Q: The target is a Halobacterial output domain-containing protein from Halorussus. Its site sets greasy helix and strand side chains beside polar loops and a strand whose backbone can still form H-bonds. A binder must bury the first without leaving the others unsatisfied. The starting binder is an antibody Fv, each chain numbered sequentially.
Target: MAITTPPREPDSMPVAERHHPPAASEPLSRTVFAALAGAEGVEPTDLDFELYDYLDPEALDALYRHSSSDEGWSVTFAVRDYEVSVESNGRVAVYEIG
Starting design, HC and LC: VH: EVQLVESGGGLVQPGRSLRLSCAASGFTFSDYHMHWVRQVPGKGLEWVSGINSGGGLTGYVKSVKGRFTISRDNAKNSLYLQMNSLRAEDTALYYCVKDNLPYDYYGGLGSWGQGTLVTVSS VL: DIQMTQSPSTLSASVGDRVTITCRASQSNDDNLAWYQQKPGKAPKFLIYKASTLHRGTPSRFSGSGDGTEFSLTISSLQPDDFATYYCLEHYSVVGTFGQGTKVEIK

Predicted starting complex, target first:
């Protein structure tokens, strides 16, 4: 596996993006996993790593459930060569990191 | 006894940068989530940013995302807030805050420093 | 828009009064609610966490209740030391949201 260090850009575009529906019955971590599969260019069932190896998905899901949305917040964490951003409005964005 | 000592505040012009530091002692720093909370003098409290015990998960209030970066150095028992592209509305007393309970995320914000004042003015 | 709504903004009371402050969360948050007391020029003092658990050193005249979206802080018999501003906090992991505060003043 190669690790790349892309140049810093002022308005970096995500390599994958998903939106977690407001009334979804599925946990947020599933949307995160789907976004990571999109970044890898594979179906979720073909992804060769587990989200659990990088953070506790149940803790992430609990954080999202317990949040207020009117001031807005975001959380950021690294998975392999990606930085994942989750916003209180349900936006999940995946960026390449260097 | 838990001590949290903030530093790095001051007067800066809009658009400039400032780096806050917090020196922690009296507890096992690496076991606790840490936060920055700010307060405009005479106004209410505003949570700004948090970082988990290992440093791998960070959170930000929307108004500072992309401008502020929280970090920690567990070897130095230190918490940091890098504040870029400062605006007048960032003027406040900034508190370093320790979670009440280690590793457990439900216990509220426990110990507070005395704060360091940041003034952003032309 | 939805946020932590704290009421009243100001409360006038006399020593000995029973005082209740309320905090409403925009979404159900179980019992992830804390209360703080702040006096001018000082850092906030931690009073209650998990809606009803008194922090070590909090006087027994303070109590908290609620779950879901409605929470309250009650002072059963107001003392002179209790005139201060009170804040609720919804906090989980690396994210938090404060209410706007309630100033408890002498009548």
């Amino acid at each position: 596996m190669a690790i790349t260090t892309p140049p810093r850009e002022p308005d970096s575009m995500p390599v994958a993006e998903r939106h977690h529906p407001p009334a979804a019955s599925e946990p947020l971590s599933r949307t995160v996993f789907a976004a990571l599969a999109g970044a890898e260019g594979v179906e979720p069932t073909d992804l060769d790593f587990e989200l659990y190896d990088y953070l506790d998905p149940e803790a992430l899901d609990a954080l999202y459930r317990h949040s207020s949305s009117d001031e807005g917040w975001s959380v950021t964490f690294a998975v392999r060569d990606y930085e994942v951003s989750v916003e209180s409005n349900g936006r999940v964005a995946v960026y390449e990191i260097g | 006894e838990v001590q949290l000592v903030e530093s790095g505040g001051g007067l800066v012009q809009p658009g400039r940068s400032l780096r806050l530091s917090c020196a922690a002692s009296g507890f096992t720093f690496s076991d606790y989530h840490m936060h920055w909370v700010r307060q405009v003098p005479g106004k209410g409290l505003e949570w700004v940013s948090g970082i988990n015990s290992g440093g791998g998960l960070t959170g930000y209030v929307k108004s500072v995302k992309g401008r502020f970066t929280i970090s920690r150095d567990n070897a130095k028992n230190s918490l940091y807030l890098q504040m870029n592209s400062l605006r007048a509305e960032d003027t406040a007393l900034y508190y370093c805050v320790k979670d009440n309970l280690p590793y457990d995320y439900y216990g509220g914000l426990g110990s507070w420093g005395q704060g360091t004042l940041v003034t952003v003015s032309s | 828009d939805i946020q932590m709504t704290q009421s009243p903004s100001t409360l006038s009371a006399s020593v000995g009064d029973r005082v209740t402050i309320t905090c409403r969360a925009s979404q159900s948050n179980d019992d992830n609610l804390a209360w703080y007391q702040q006096k001018p020029g000082k850092a906030p003092k931690f009073l209650i966490y998990k809606a009803s658990t008194l922090h070590r050193g909090t006087p027994s005249r303070f109590s908290g209740s609620g779950d879901g979206t409605e929470f309250s802080l009650t002072i059963s018999s107001l003392q002179p030391d209790d005139f201060a501003t009170y804040y609720c906090l919804e906090h989980y992991s690396v994210v938090g949201t404060f209410g706007q505060g309630t100033k408890v003043e002498i009548k």
How does it meet the site?

A: Mostly along one strand. In CDR-H2, HC L57 packs on target V75 and F77, while the backbones of HC T58, Y60 and K62 H-bond with those of T76, S74 and G72. On the LC, Y92 packs on A62, L63 and H66, and E90 H-bonds to S68. Everything here, structures and effects alike, is computed from predicted models of the interface, not measured.

Q: Begin with LC D30S, in CDR-L1. Is it predicted to be affinity-enhancing, affinity-reducing or affinity-neutral?

A: Affinity-reducing, by prediction, so D30 stays. D30 sits near target H66 with only slight contact, and S30 has no reliably modelled position. Perhaps the acid's negative charge suits the neighborhood of H66, and serine gives that up.

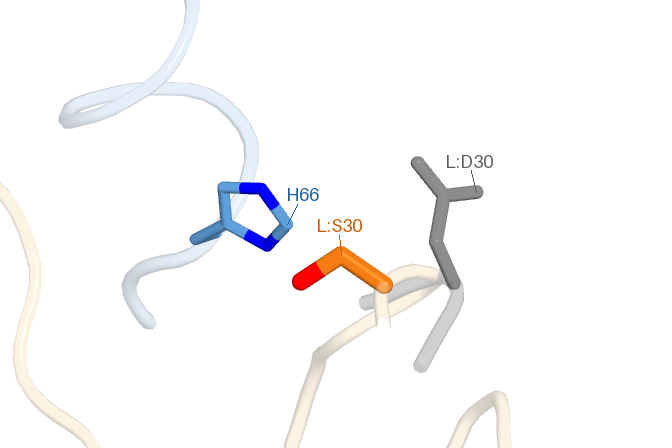
Close-up of LC D30S near target H66, with the old side chain gray, the new one orange and the target blue. The close-ups each come from a single predicted structure, whose polar contacts are dashed; some don't hold up in repeat predictions, and the text doesn't count them.

Q: Next, three HC swaps together: T58Q in CDR-H2, and D99G + Y106D in CDR-H3. True or false: this variant is predicted to outperform the best design so far.

A: True, it is predicted to bind better, and all three swaps carry forward. Q58 keeps the backbone pairing with target T76 and adds a side-chain H-bond to it. Positions 99 and 106 have no steady target contact before or after. The pose also shifts: LC I2 now packs on S68, while LC Q27 loses its H-bond to the S67 backbone. The new H-bond is a plausible cause, but this variant alone can't assign credit.

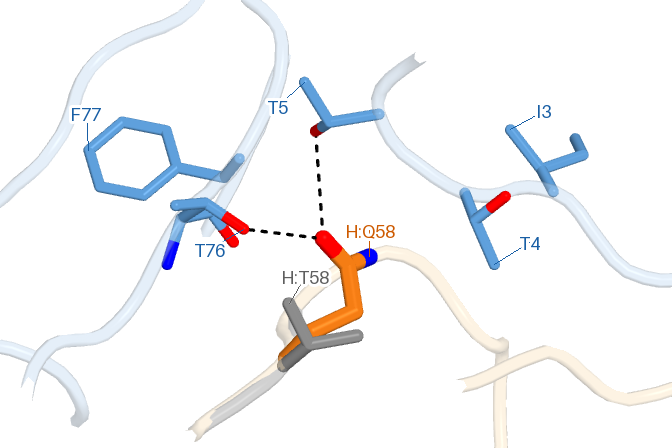
Close-up of HC T58Q, with target I3, T4, T5, T76 and F77.

Q: HC G59Q is next door in CDR-H2. In predicted binding, is it an improvement or a regression?

A: A large regression, so G59 stays. The glycine lies lightly against target S74 and V75, and the model can't place Q59 with confidence. A likely reason is size: there may be no room for a side chain so close to the strand.

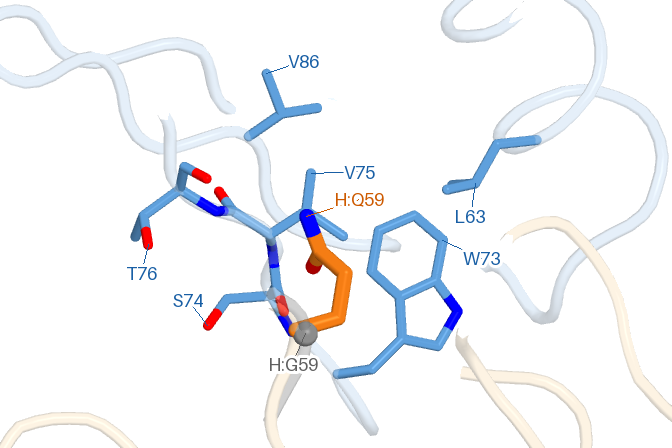
Close-up of HC G59Q, laid onto the earlier design's pose, with target L63, W73, S74, V75, T76 and V86.

Q: Categorise HC G56N, also in CDR-H2: predicted affinity-enhancing, affinity-reducing or affinity-neutral?

A: Affinity-enhancing, by prediction, and N56 carries forward. G56 has only passing contact with target T76 and F77. The N56 side chain H-bonds to the backbone of Y54, which probably outweighs the loss of LC I2's packing on S68. Asparagine brings a polar group that glycine lacks.

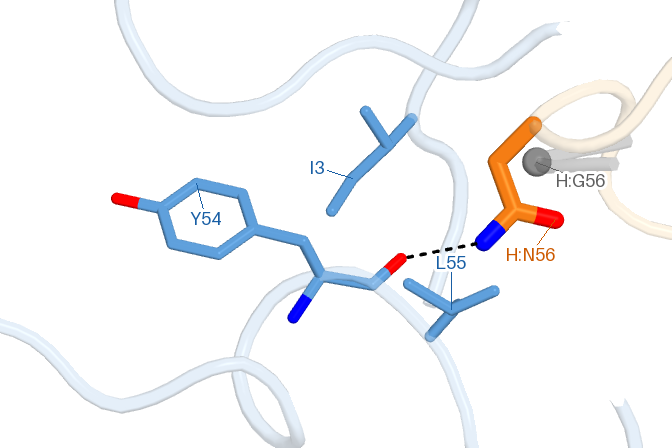
Close-up of HC G56N, with target I3, Y54 and L55.

Q: Now HC G54A + N56Y + Y105W, two swaps in CDR-H2 and one in CDR-H3. True or false: the variant is predicted to outperform the best design so far.

A: False, it is predicted to bind less well, and none of the three is kept. Y56 gives up the side-chain H-bond to the Y54 backbone, but packs on Y54 and pairs backbone to backbone with A78. A54 still makes only slight contact, now with A2 and I3 rather than M1. W105 loses Y105's packing on A59. Elsewhere, HC K65 loses its H-bond to S85 and LC S93 its packing on L63, despite new contacts from HC V61, HC K65 and LC S26. The swaps can't be separated, so the blame stays shared.

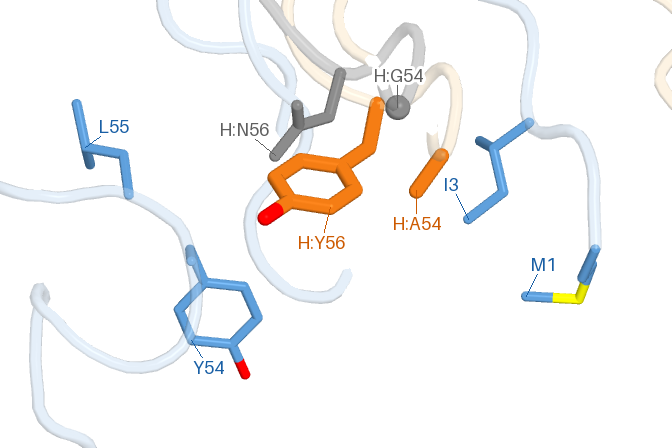
Close-up of HC N56Y and G54A, with target M1, I3, Y54 and L55.

Q: HC Q58T puts threonine back at 58, alone. Predicted improvement or regression?

A: A large predicted regression, so Q58 stays. The backbone pairing with target T76 survives, but T58's side chain H-bonds to the T76 backbone instead of the T76 side chain. LC E90 also loses its H-bond to the S68 backbone. Threonine is shorter, so it probably can't reach what glutamine reaches. This single swap supports Q58 as a real contributor to the earlier three-swap gain.

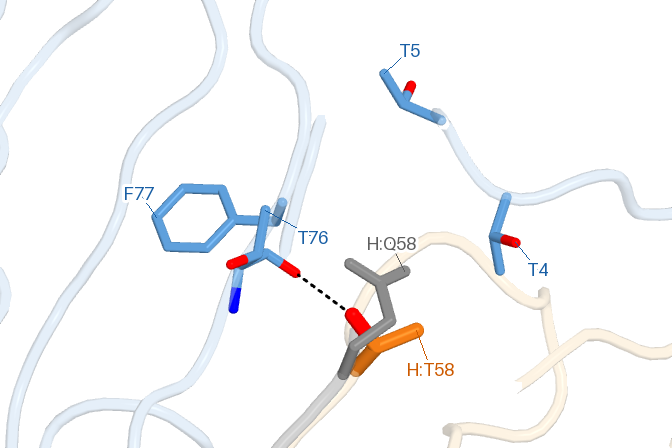
Close-up of HC Q58T, with target T4, T5, T76 and F77.

Q: HC G110D adds a charge in CDR-H3. Predicted affinity-enhancing, affinity-reducing or affinity-neutral?

A: Affinity-neutral, by prediction, and G110 is retained. Neither residue has a steady target contact, so the added charge probably has nothing close enough to act on.

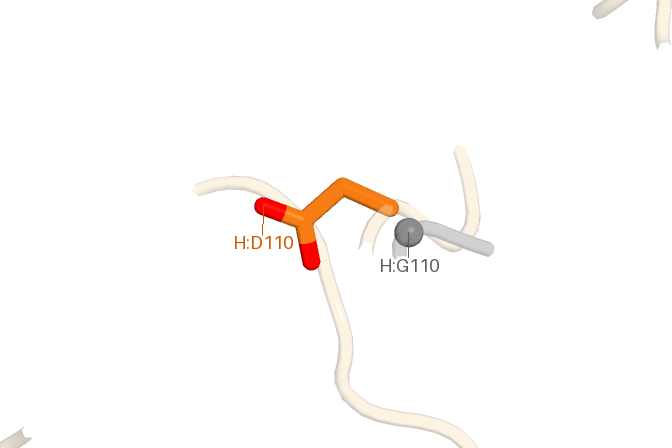
Close-up of HC G110D, with no target residue near enough to be drawn.

Q: Consider HC G59R + LC N29D + LC Y92L. True or false: this variant is predicted to outperform the best design so far.

A: False, it is predicted to fall far behind, and all three swaps are dropped. None of the new residues has a trustworthy modelled position. Before the change, G59 lies lightly on target S74 and V75, N29 brushes H66, and Y92 packs on A62, L63 and H66. Arginine is bulky, like the glutamine that also fails at 59, so it is a suspect. Losing Y92's aromatic ring may hurt too, but the variant can't divide the damage.

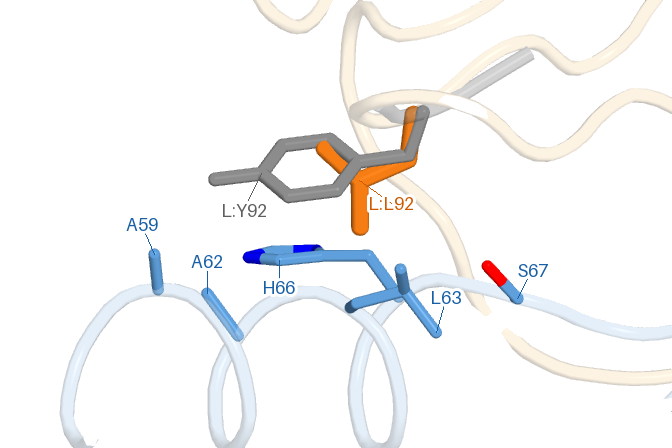
Close-up of LC Y92L, laid onto the earlier design's pose, with target A59, A62, L63, H66 and S67.

Q: LC E90Q, in CDR-L3, changes charge but hardly size. Predicted improvement or regression?

A: A large predicted regression, so E90 stays. E90 packs on target S68 and H-bonds to both its side chain and its backbone. Q90 loses all of that and keeps only a slight contact with H66. Since the two side chains are so similar in size, the glutamate's negative charge is the likely difference.

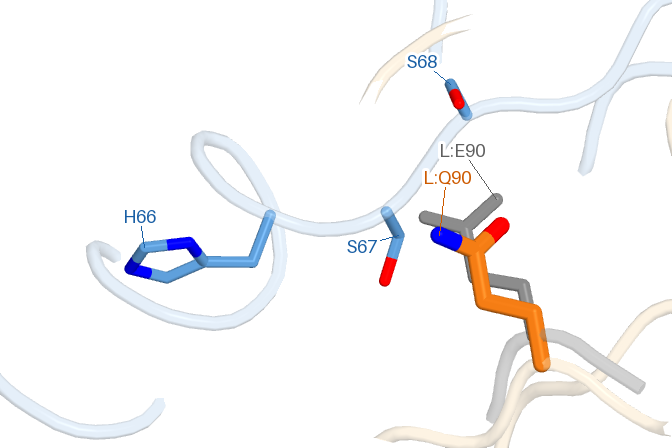
Close-up of LC E90Q, with target H66, S67 and S68.

Q: Categorise HC L57T, in CDR-H2: predicted affinity-enhancing, affinity-reducing or affinity-neutral?

A: Strongly affinity-reducing, by prediction, so L57 stays. The leucine packs on target V75 and F77, whereas T57 holds only F77. A new H-bond from the backbone of LC S28 to H66 doesn't make up for it. Threonine is smaller and more polar, and so probably a poorer match for this greasy patch.

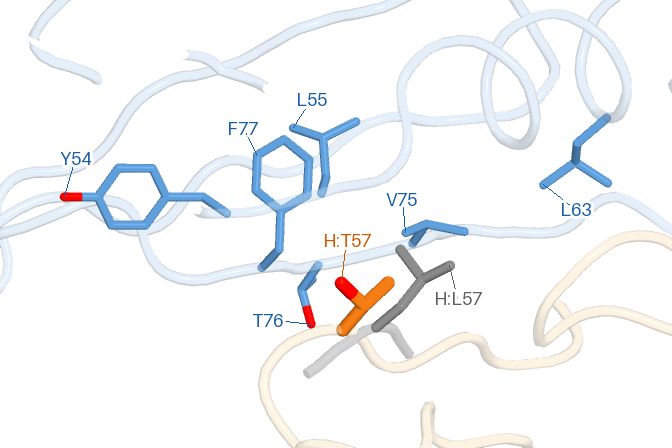
Close-up of HC L57T, with target Y54, L55, L63, V75, T76 and F77.

Q: HC Q58G strips the side chain at 58. True or false: the variant is predicted to outperform the best design so far.

A: False, it is predicted to do far worse, and Q58 stays. The backbone pairing with target T76 remains, but the side-chain H-bond is gone. LC Y92 also comes away from A62 and L63. New contacts, a salt bridge from LC D30 to R65 and an H-bond from LC S93 to the A59 backbone, don't rescue it. Backbone pairing alone seems not to be enough here.

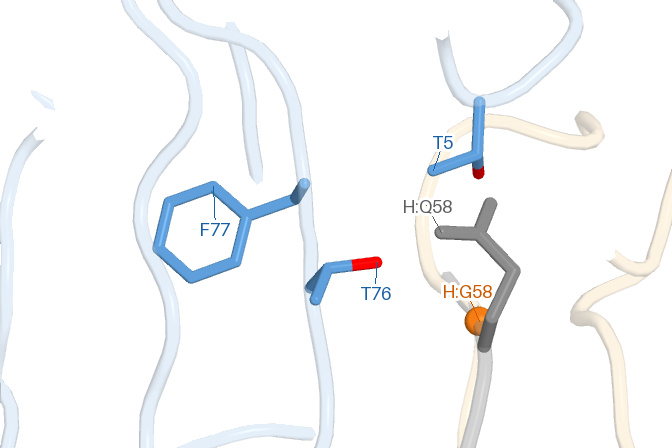
Close-up of HC Q58G, with target T5, T76 and F77.

Q: LC S28R is in CDR-L1, near target R65. Predicted improvement or regression?

A: A predicted regression, so S28 stays. R28 makes no more of R65 than serine does, just a slight contact, while LC E90 loses its H-bonds to S68. The much larger side chain may disturb a spot that suits a small one, and its positive charge is unlikely to help beside R65.

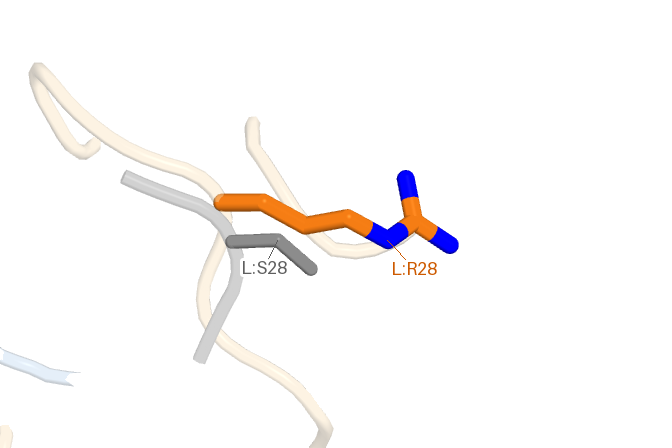
Close-up of LC S28R, with no target residue near enough to be drawn.

Q: HC Y105R, in CDR-H3, trades an aromatic ring for a charge. Predicted affinity-enhancing, affinity-reducing or affinity-neutral?

A: Affinity-neutral, by prediction, and Y105 is retained. R105 loses the packing on target A59 and gains no steady contact. That packing on a small alanine probably contributes little.

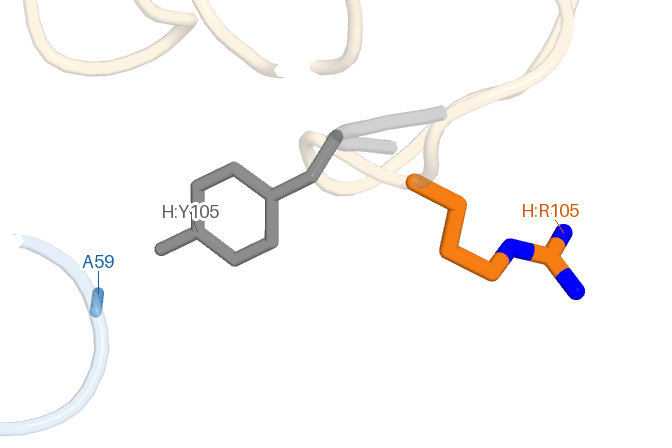
Close-up of HC Y105R, with target A59.

Q: LC S93L puts a greasy side chain in CDR-L3. True or false: the variant is predicted to outperform the best design so far.

A: True, it is predicted to bind better, and L93 carries forward. S93 packs only on target L63, while L93 packs on A59, L60, L63 and V75. HC N56 also gains a backbone pairing with A78. The larger, nonpolar side chain probably suits this greasy pocket better.

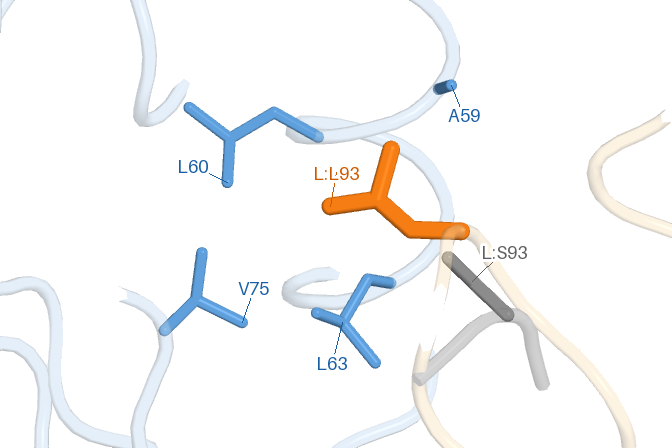
Close-up of LC S93L, with target A59, L60, L63 and V75.

Q: LC D30Y returns to CDR-L1 with an aromatic. Predicted improvement or regression?

A: A large predicted regression, so D30 stays. Y30 does pack on target H66, and HC Y105 gains an H-bond to D56. But LC L93 comes off L60 and L63, and HC N56 loses its backbone pairing with A78. As with serine, the acid's charge is lost, and the added bulk may also push neighbors out of place.

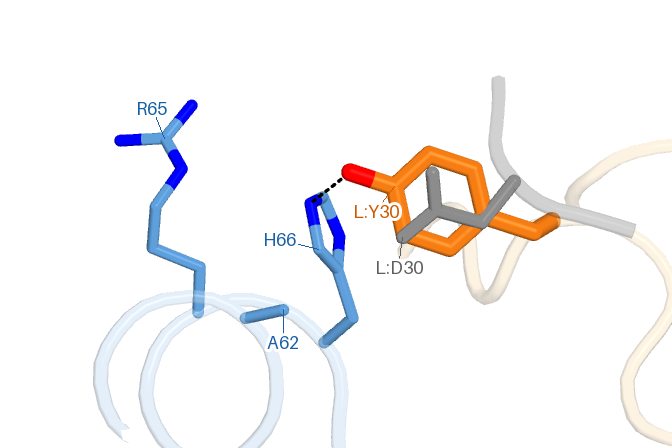
Close-up of LC D30Y, with target A62, R65 and H66.

Q: Categorise HC L57V + HC G59E + LC Y92T: predicted affinity-enhancing, affinity-reducing or affinity-neutral?

A: Strongly affinity-reducing, by prediction, and none is kept. No new residue has a dependable modelled position. At stake are L57's packing on target V75 and F77, G59's light contact with S74 and V75, and Y92's packing on A62, L63 and H66. Each swap gives up bulk where it packs or adds it where space seems short, but their shares can't be separated.

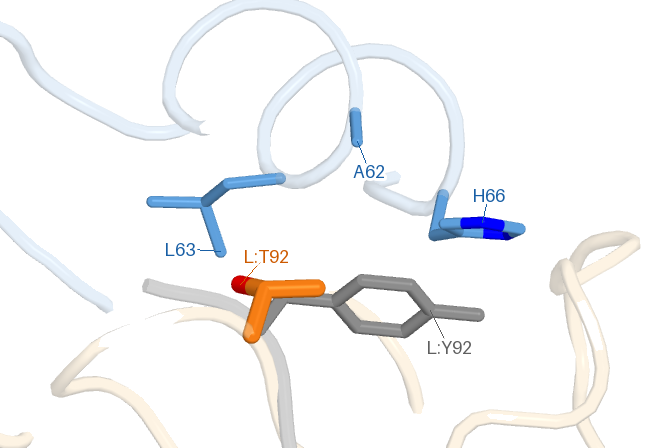
Close-up of LC Y92T, laid onto the earlier design's pose, with target A62, L63 and H66.

Q: HC Q58M keeps the length but loses the polar end. True or false: the variant is predicted to outperform the best design so far.

A: False, it is predicted to bind less well, and Q58 stays. M58 keeps the backbone pairing with target T76 but not the side-chain H-bond, which methionine is poorly suited to replace. HC N56 loses its H-bonds to Y54 and A78, and LC L93 its packing on L60.

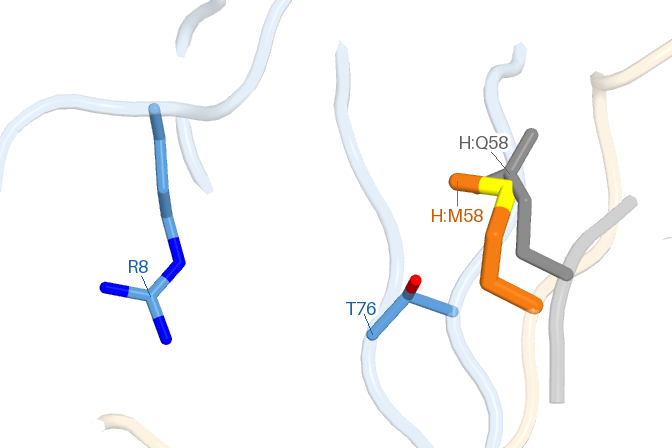
Close-up of HC Q58M, with target R8 and T76.

Q: LC S28T is a small change in CDR-L1. Predicted improvement or regression?

A: A predicted regression, so S28 stays. Both residues touch target H66 only slightly. LC Y92 trades H66 for A59, L93 leaves L60, and HC N56 loses its pairing with A78. The direct contact doesn't explain the result; perhaps even threonine's modest extra bulk matters.

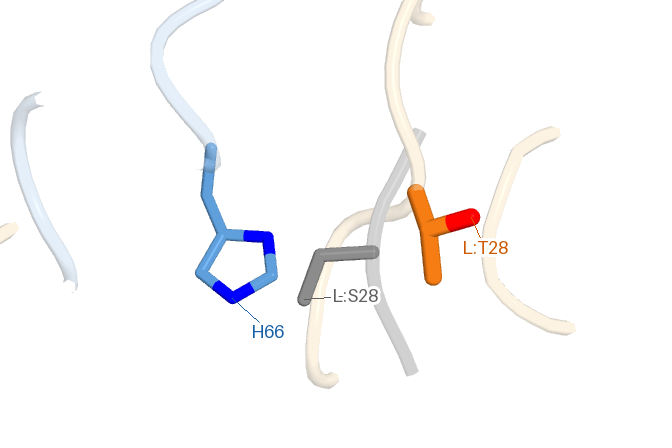
Close-up of LC S28T, with target H66.

Q: Which design is the overall best, then?

A: The one carrying HC G56N + T58Q + D99G + Y106D and LC S93L, predicted to bind far better than the start.
Final design, HC and LC: VH: EVQLVESGGGLVQPGRSLRLSCAASGFTFSDYHMHWVRQVPGKGLEWVSGINSGGNLQGYVKSVKGRFTISRDNAKNSLYLQMNSLRAEDTALYYCVKGNLPYDYDGGLGSWGQGTLVTVSS VL: DIQMTQSPSTLSASVGDRVTITCRASQSNDDNLAWYQQKPGKAPKFLIYKASTLHRGTPSRFSGSGDGTEFSLTISSLQPDDFATYYCLEHYLVVGTFGQGTKVEIK

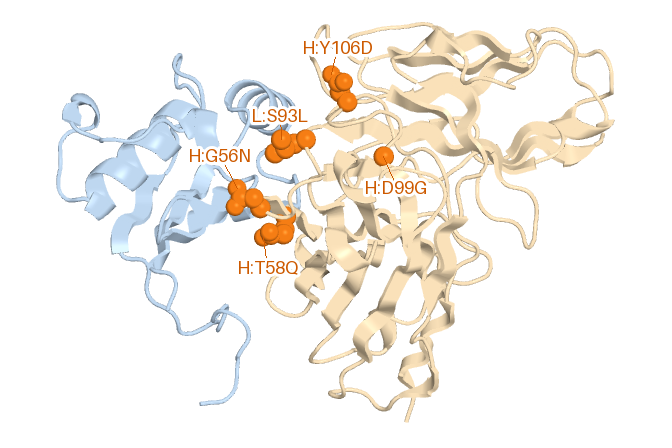
The whole final complex, with the target pale blue, the binder pale orange and the side chains that differ from the start as orange spheres.

Q: What does this target want from a binder?

A: The predictions favor a CDR-H2 that runs along the target's strand. HC 57 wants a large greasy side chain for V75 and F77. HC 58 wants one both long and polar: threonine, glycine and methionine all fall short of glutamine at T76. HC 59 is best left as glycine, since every variant with a side chain there does far worse, though only glutamine was tried alone. At HC 56, asparagine beats glycine, while tyrosine is unresolved because it came with other swaps.

On the LC, position 93 favors leucine against A59, L60, L63 and V75. Y92 packs on A62, L63 and H66, and an aromatic looks worth keeping, though its replacements were never tried alone. Acids are favored at 90 and 30, though E90's bonds to S68 are not among the final design's main contacts. Position 28 favors small serine. HC 105 and 110 tolerate the single swaps tried, so they matter less. Above all, avoid bulk at HC 59, lost polarity at HC 58 and lost charge at LC 90.